# Side-chain replacements in a minibinder for the molybdopterin synthase sulfur carrier subunit

The target was the bacterial molybdopterin synthase sulfur carrier subunit.

Target sequence: MIKVLFFAQVRELVACDELSLPCDYATAEALRAALCERGDKWALALEAGKLLVAINQTLVPLDTPIHDGDEVAFFPPVTGG

Starting binder: DPAFERQLRVVYEMFEELVEREMPHFSERRKREALKDFRFILRVLAQNFRRENPGASPGELWDYMFRLMYRLFDLLKQ

The predicted pose of the binder on its target:
């Protein structure tokens, strides 16, 4: 199982602060893409290029592998970048 | 690292004061959400700054965190 957290505008758009999901995603990008399929607000909130991801409180690239027991957090970029 | 934890705590308190001063009309729930978001995001980005800049002075880390606090404040008040 993995824990998925949403912060700031991402949380507000998807109306969800936390999910518990099976560890069925090879990378944070695979998880992001799967979550985008939940609906238009999810696709908007999790748009590639407008999103930061942390795994176990470490900022990582989207192509970083996910492992069982990981905490994956999505939040918006801070610098507008 | 106890020094880093102390620096984070100082900035957390400064952010809380900033929210109370600049956003008195926000509900207590909205203020708690902003503080929760800030604590998480500041820690993640400050840790990343230290990793990317291992030679950074204490003053450079303070400057980074203060600038980040104001940018996060603008982001989170929306």
């Amino acid at each position: 199982m993995i824990k998925v957290l949403f912060f700031a505008q991402v949380r507000e758009l998807v109306a969800c602060d936390e999910l518990s999901l099976p560890c069925d995603y090879a990378t944070a990008e695979a998880l992001r893409a799967a979550l985008c399929e939940r609906g238009d607000k999810w696709a908007l909130a999790l748009e590639a290029g407008k999103l930061l991801v942390a795994i176990n409180q470490t900022l990582v690239p989207l192509d970083t592998p996910i492992h069982d027991g990981d905490e994956v957090a999505f939040f918006p970029p801070v610098t507008g970048g | 690292d106890p020094a880093f934890e102390r620096q984070l705590r100082v900035v957390y308190e400064m952010f809380e004061e900033l929210v109370e001063r600049e956003m008195p009309h926000f509900s207590e729930r909205r203020k708690r959400e902003a503080l929760k978001d800030f604590r998480f995001i500041l820690r993640v980005l400050a840790q990343n700054f230290r990793r990317e800049n291992p030679g950074a002075s204490p003053g450079e880390l303070w400057d980074y965190m203060f600038r980040l606090m104001y940018r996060l404040f603008d982001l989170l008040k929306q």

None of these binders was made or assayed, so every structure and outcome is a computed prediction.

## Polar side chains near the target's loops

The first candidate changed binder Arg43 to Lys and Arg71 to Lys, and ranked about level with the starting design, which remained the incumbent. Position 43, on helix 2, only grazed target Gln57 with either side chain, while position 71, on helix 3, still rested against target Thr79. Both replacements conserved a positive charge on a long, flexible chain.

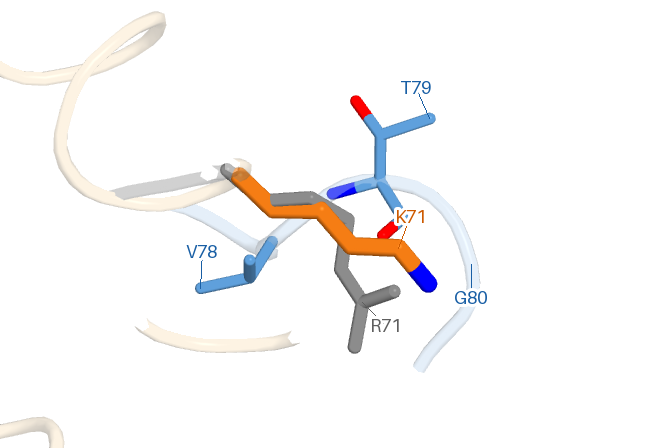
Binder Arg71 to Lys near target Val78, Thr79 and Gly80, with the old side chain gray, the new one orange and target residues blue. The close-ups each come from a single predicted structure, whose polar contacts are dashed; the description keeps to bonds found in a majority of the models.

Changing binder Arg51 to Leu left the ranking essentially unmoved, and the replacement was not kept. The arginine, on helix 2, had donated a hydrogen bond to the backbone of target Leu59, whereas leucine found no lasting contact. That bond therefore appeared dispensable.

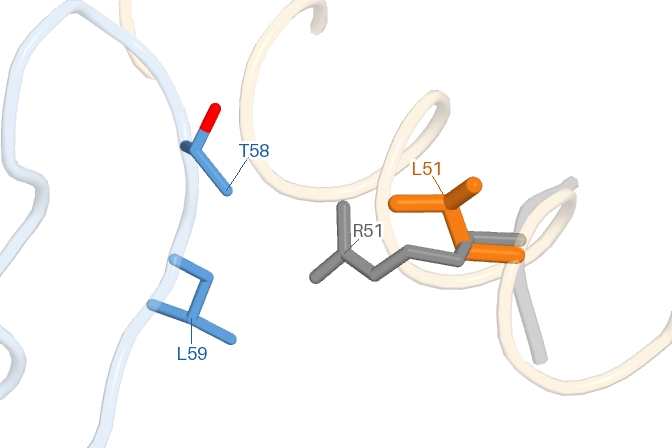
Binder Arg51 to Leu beside target Thr58 and Leu59.

## The contact faces of helices 2 and 3

A candidate combining binder Asp37 to Glu with Leu72 to Val ranked far worse. Glutamate kept aspartate's salt bridge to target Arg11, its contact with Phe7 and its hydrogen bond to the Ala8 backbone, but no longer packed against Ala8. Valine still reached target Val78. Nearby, binder Phe40 traded target Phe75 for Gln57, and binder Leu45 picked up Phe75. The longer acid may have disturbed a close fit, although its effect could not be separated from that of the smaller valine. Neither was retained.

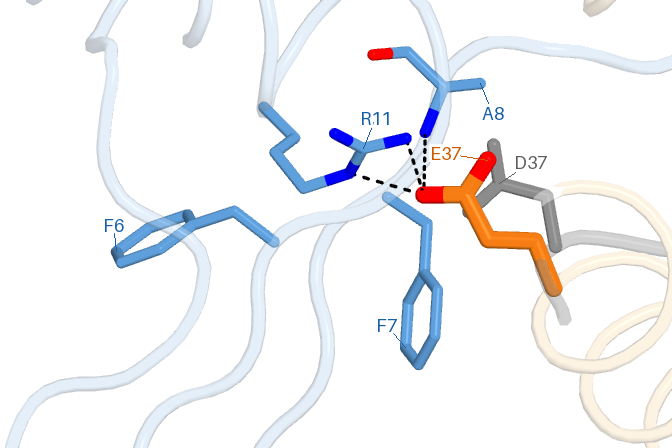
Binder Asp37 to Glu with target Phe6, Phe7, Ala8 and Arg11.

With binder Arg51 to Ala and Leu68 to Arg, the modelled interaction got weaker, and the incumbent stood. Arg68 preserved leucine's contact with target Val78 and added a hydrogen bond to the Gly80 backbone, while binder positions 45 and 51 both lost hold of target Leu59. Since the Arg51 bond had already seemed expendable, a charge beside the hydrophobic Val78 was the likelier cause, though it was not tested alone.

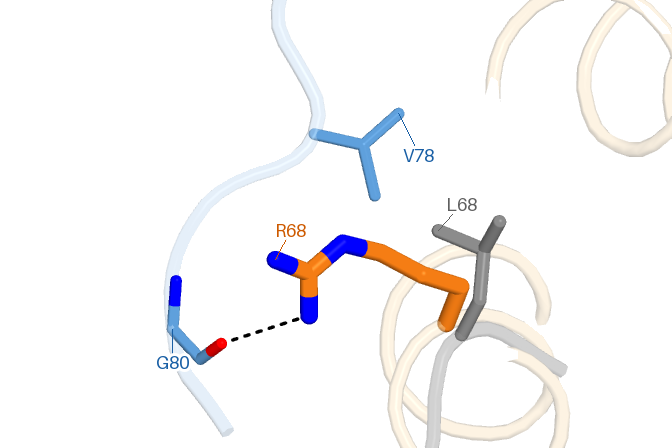
Binder Leu68 to Arg next to target Val78 and Gly80.

Binder Glu33 to Trp together with Phe40 to Val was predicted to weaken binding greatly, and both were dropped. Tryptophan stayed against target Arg11, reached Asp17 and removed a negative charge from beside Glu12. The Phe40 ring had spanned target Phe7, Ala73 and Phe75, of which valine touched only Phe7, and binder Asp37 also lost its packing against target Ala8. The shrunken hydrophobic contact plausibly did the damage, but the bulky tryptophan could have contributed.

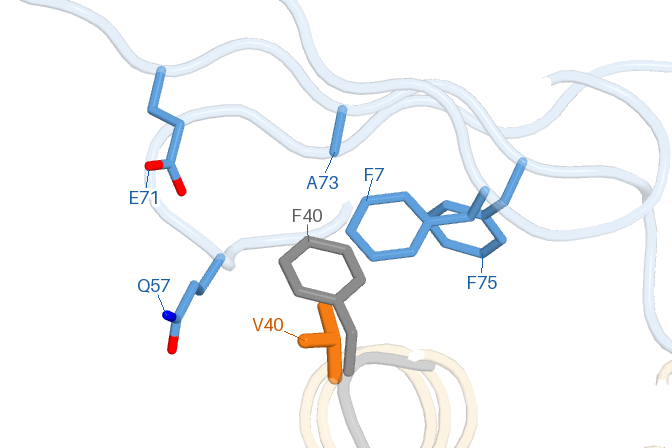
Binder Phe40 to Val among target Phe7, Gln57, Glu71, Ala73 and Phe75.

On its own, binder Ile41 to His ranked far worse and was discarded. Isoleucine, on helix 2, had lain against the ring of target Phe75. The candidate could not be placed reliably on the target, leaving its contacts unknown, but a polar imidazole was probably a poor substitute for a branched hydrocarbon on this nonpolar surface.

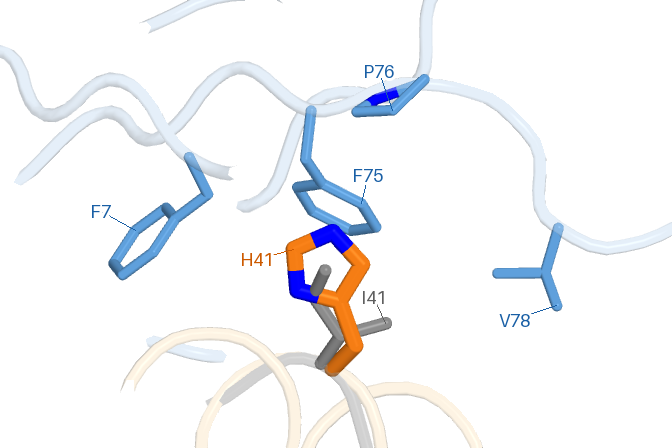
Binder Ile41 to His, overlaid on the incumbent's pose, with target Phe7, Phe75, Pro76 and Val78.

The next candidate carried binder Asn48 to Val and Leu76 to Met, and its modelled interaction was much weaker. In the incumbent, which stayed, Asn48 on helix 2 met target Leu59 and Leu76 on helix 3 met target Ala8. No trustworthy arrangement emerged for the new complex, so contacts could not show which replacement was responsible.

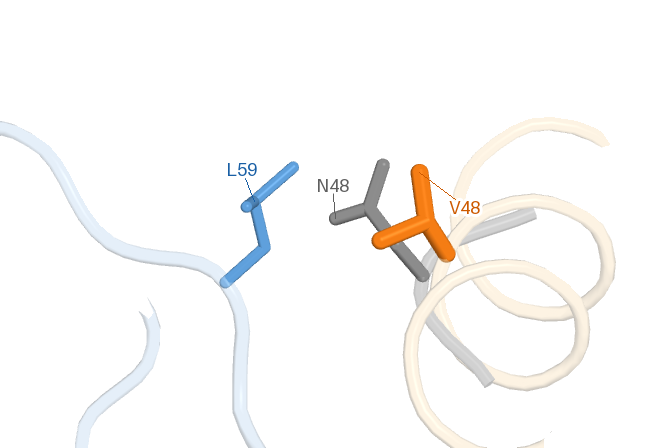
Binder Asn48 to Val beside target Leu59.

## Helix 2 along target Gln57, Leu59 and Arg11

Binder Val44 to Met was predicted to weaken binding sharply and was not adopted. Valine had nestled among target Ala54, Gln57, Leu59 and Phe75, whereas the methionine candidate had no well-defined binding mode. Both residues are hydrophobic, which suggested that the longer chain did not fit the available space.

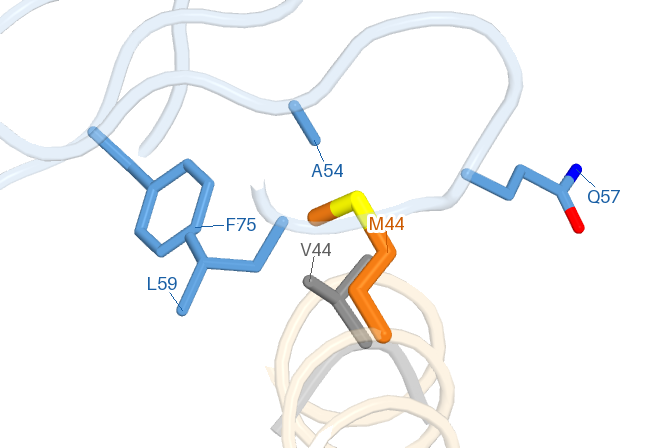
Binder Val44 to Met among target Ala54, Gln57, Leu59 and Phe75.

Changing binder Gln47 to Arg made no appreciable difference to the ranking. Arginine maintained glutamine's hydrogen bond to the backbone of target Gln57 and added one to Thr58. Polar groups give up bonds with water to pair with each other, which may explain why the addition earned nothing. Gln47 stayed.

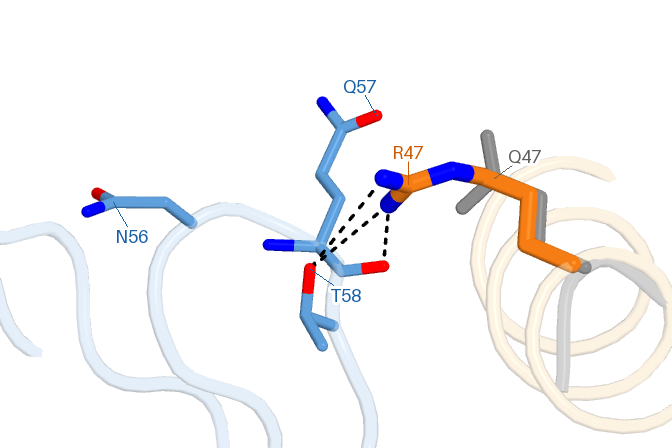
Binder Gln47 to Arg near target Asn56, Gln57 and Thr58.

Pairing binder Asp37 to Gln with Val44 to Lys gave a candidate that ranked far worse and was set aside. Its position on the target was uncertain. Glutamine lacked the charge for the salt bridge to target Arg11, and lysine brought a long, charged chain to valine's largely nonpolar site by target Ala54 and Phe75. Either might have been enough.

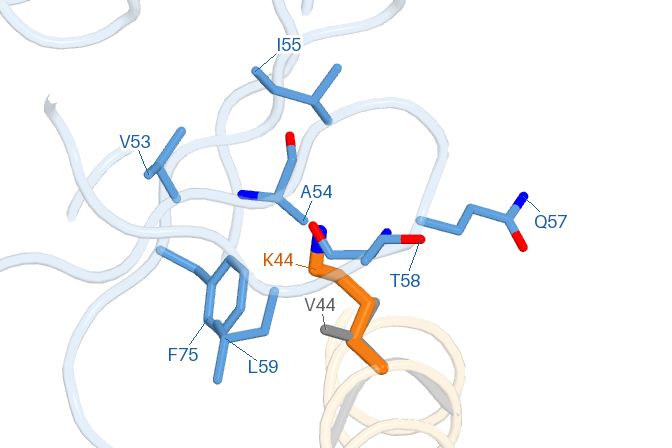
Binder Val44 to Lys, overlaid on the incumbent's pose, with target residues including Ala54, Gln57, Leu59 and Phe75.

The modelled interaction became far weaker with binder Asp37 to Lys and Arg51 to Lys, so the incumbent held. There was no dependable structure to inspect. Position 51 had already tolerated losing its bond to target Leu59, so suspicion fell on position 37, where a positive charge replaced the acidic partner of target Arg11.

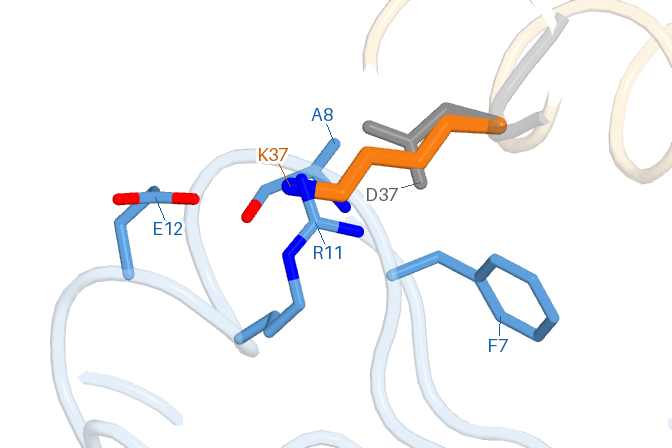
Binder Asp37 to Lys, overlaid on the incumbent's pose, with target Phe7, Ala8, Arg11 and Glu12.

Binder Gln47 to Ala ranked about the same as the incumbent and was not carried forward. Alanine gave up the hydrogen bond to the target Gln57 backbone, and the bond from binder Arg51 to target Leu59 vanished too. Along with the arginine result, this implied that hydrogen bonds to this target loop counted for little.

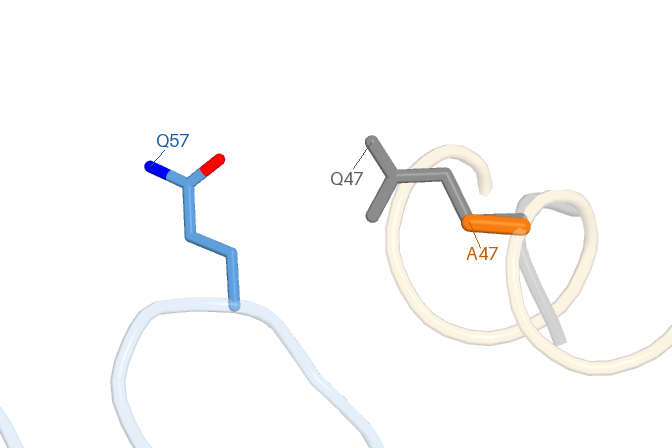
Binder Gln47 to Ala beside target Gln57.

## Helix 1, helix 2 and the connecting loop

A candidate with binder Tyr12 to Thr and Glu33 to Asn ranked better and became the incumbent. Position 12, on helix 1, had no consistent target contact before or after. Asn33 still leaned on target Arg11 but no longer put a negative charge near target Glu12. Relief of that repulsion was a reasonable explanation, provided that the earlier tryptophan's similar benefit had been masked by its bulk or by Val40. An indirect contribution from Thr12 could not be excluded.

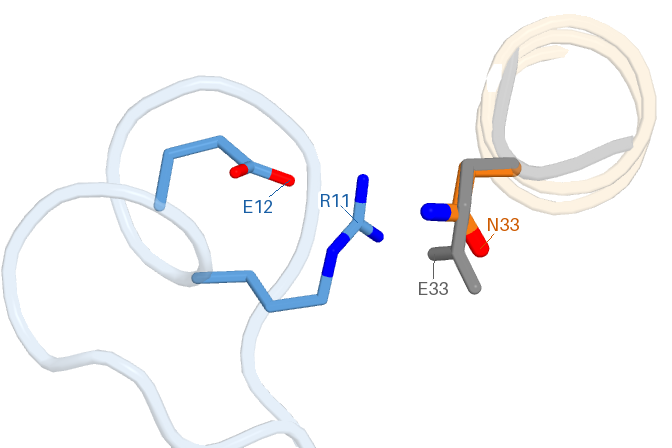
Binder Glu33 to Asn with target Arg11 and Glu12.

On this new background, binder Val44 to Leu ranked far worse, and valine was retained. Leucine touched all of valine's target neighbours plus Thr58, but binder Leu45 came away from target Leu59, and binder Gln47 lost its bond to target Gln57. As with methionine and lysine, the side chain was probably too large to let helix 2 seat closely.

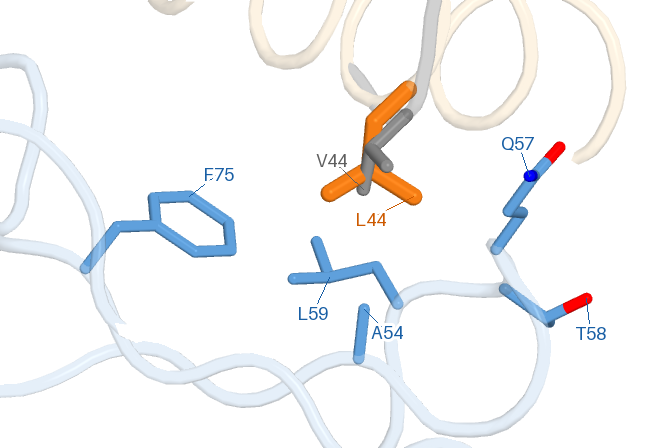
Binder Val44 to Leu among target Ala54, Gln57, Thr58, Leu59 and Phe75.

Changing binder Phe40 to His was predicted to weaken binding severely, leaving the incumbent in place. Phenylalanine had covered target Phe7, Ala73 and Phe75, and with histidine the binder found no convincing placement. Histidine is aromatic but smaller and more polar, so this result and the earlier valine both pointed to a need for a large nonpolar side chain.

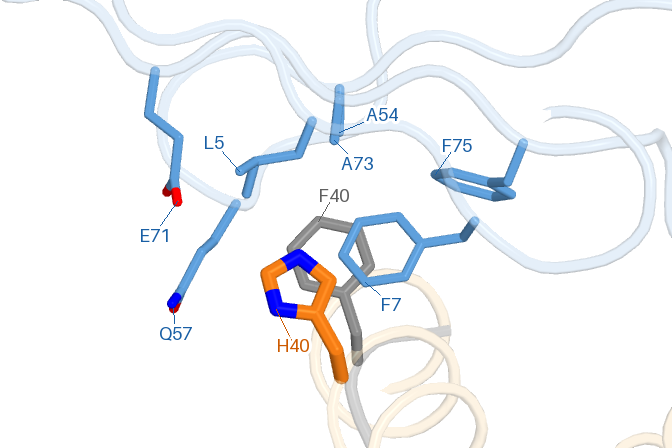
Binder Phe40 to His with target residues including Phe7, Ala73 and Phe75.

Binder Glu13 to Arg was predicted to strengthen binding, and this candidate took over as the incumbent. Neither side chain at this helix 1 position made a steady target contact. Elsewhere, binder Leu75 lost its packing and a backbone hydrogen bond with target Gln9. The contacts did not explain the gain, though a change in overall charge or in the binder's own stability was conceivable.

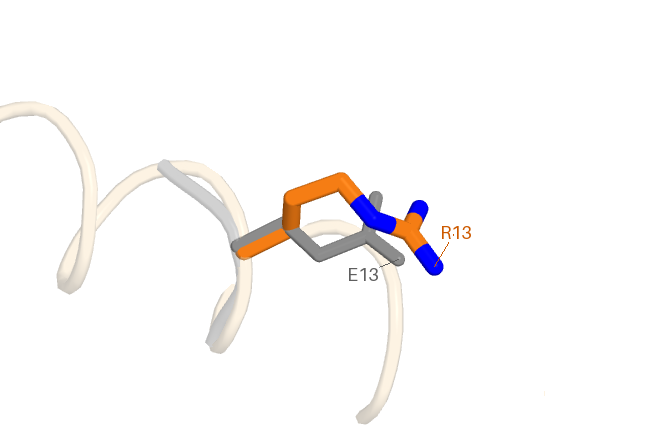
Binder Glu13 to Arg, with no target residue near enough to draw.

With binder His25 to Gly and Lys31 to Arg, the ranking held about steady, and neither was kept. Position 25 in the loop and position 31 on helix 2 had no persistent contact with the target in either form. Binder Arg51 regained its hydrogen bond to the target Leu59 backbone, without evident benefit.

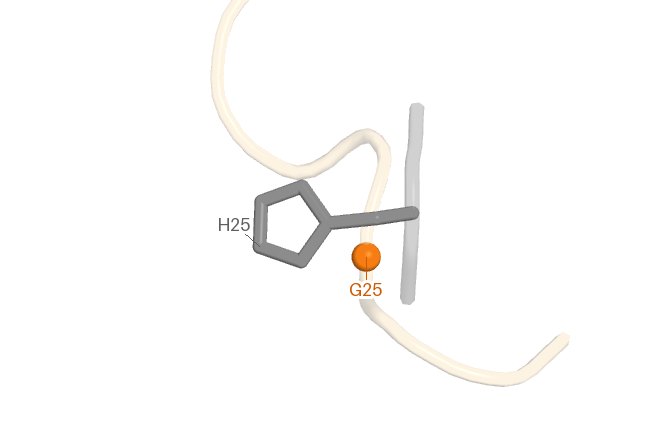
Binder His25 to Gly, with no target residue within drawing range.

## The whole interface

The best design overall carried Tyr12 to Thr, Glu13 to Arg and Glu33 to Asn. It ranked far better than the starting binder, and its interface was predicted with confidence.

Final binder: DPAFERQLRVVTRMFEELVEREMPHFSERRKRNALKDFRFILRVLAQNFRRENPGASPGELWDYMFRLMYRLFDLLKQ

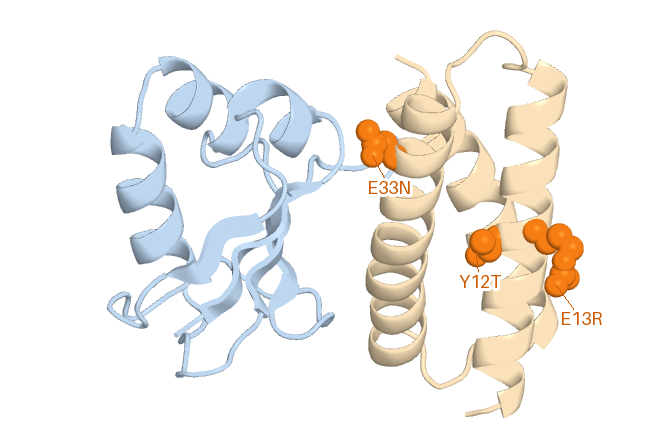
The final complex, with the target pale blue, the binder pale orange and side chains that differ from the start as orange spheres.

The predictions favored a closely fitted hydrophobic face on binder helix 2. This meant a large nonpolar ring at position 40 over target Phe7, Ala73 and Phe75, an aliphatic side chain at 41 against Phe75, and a compact valine at 44 among Ala54, Gln57, Leu59 and Phe75. They also appeared to favor a short acid at binder position 37, engaging target Arg11 and the Ala8 backbone, although Asp37 was only ever replaced alongside another residue. Binder Leu45, Leu68 and Leu72 extended the nonpolar contact to target Val78, but their individual worth was not isolated.

Around that centre, the best-ranked design had a neutral residue at binder position 33 near target Glu12, introduced together with Thr12, and an arginine at 13 away from the contact surface. Binder positions 43 and 71 accepted lysine, and 47 and 51 were permissive, with extra hydrogen bonds bringing no clear reward. The predictions argued against histidine at binder position 40 or 41 and side chains larger than valine at 44, and, less certainly, against a charge at 68 or any lengthening, neutralizing or reversal of the acid at 37.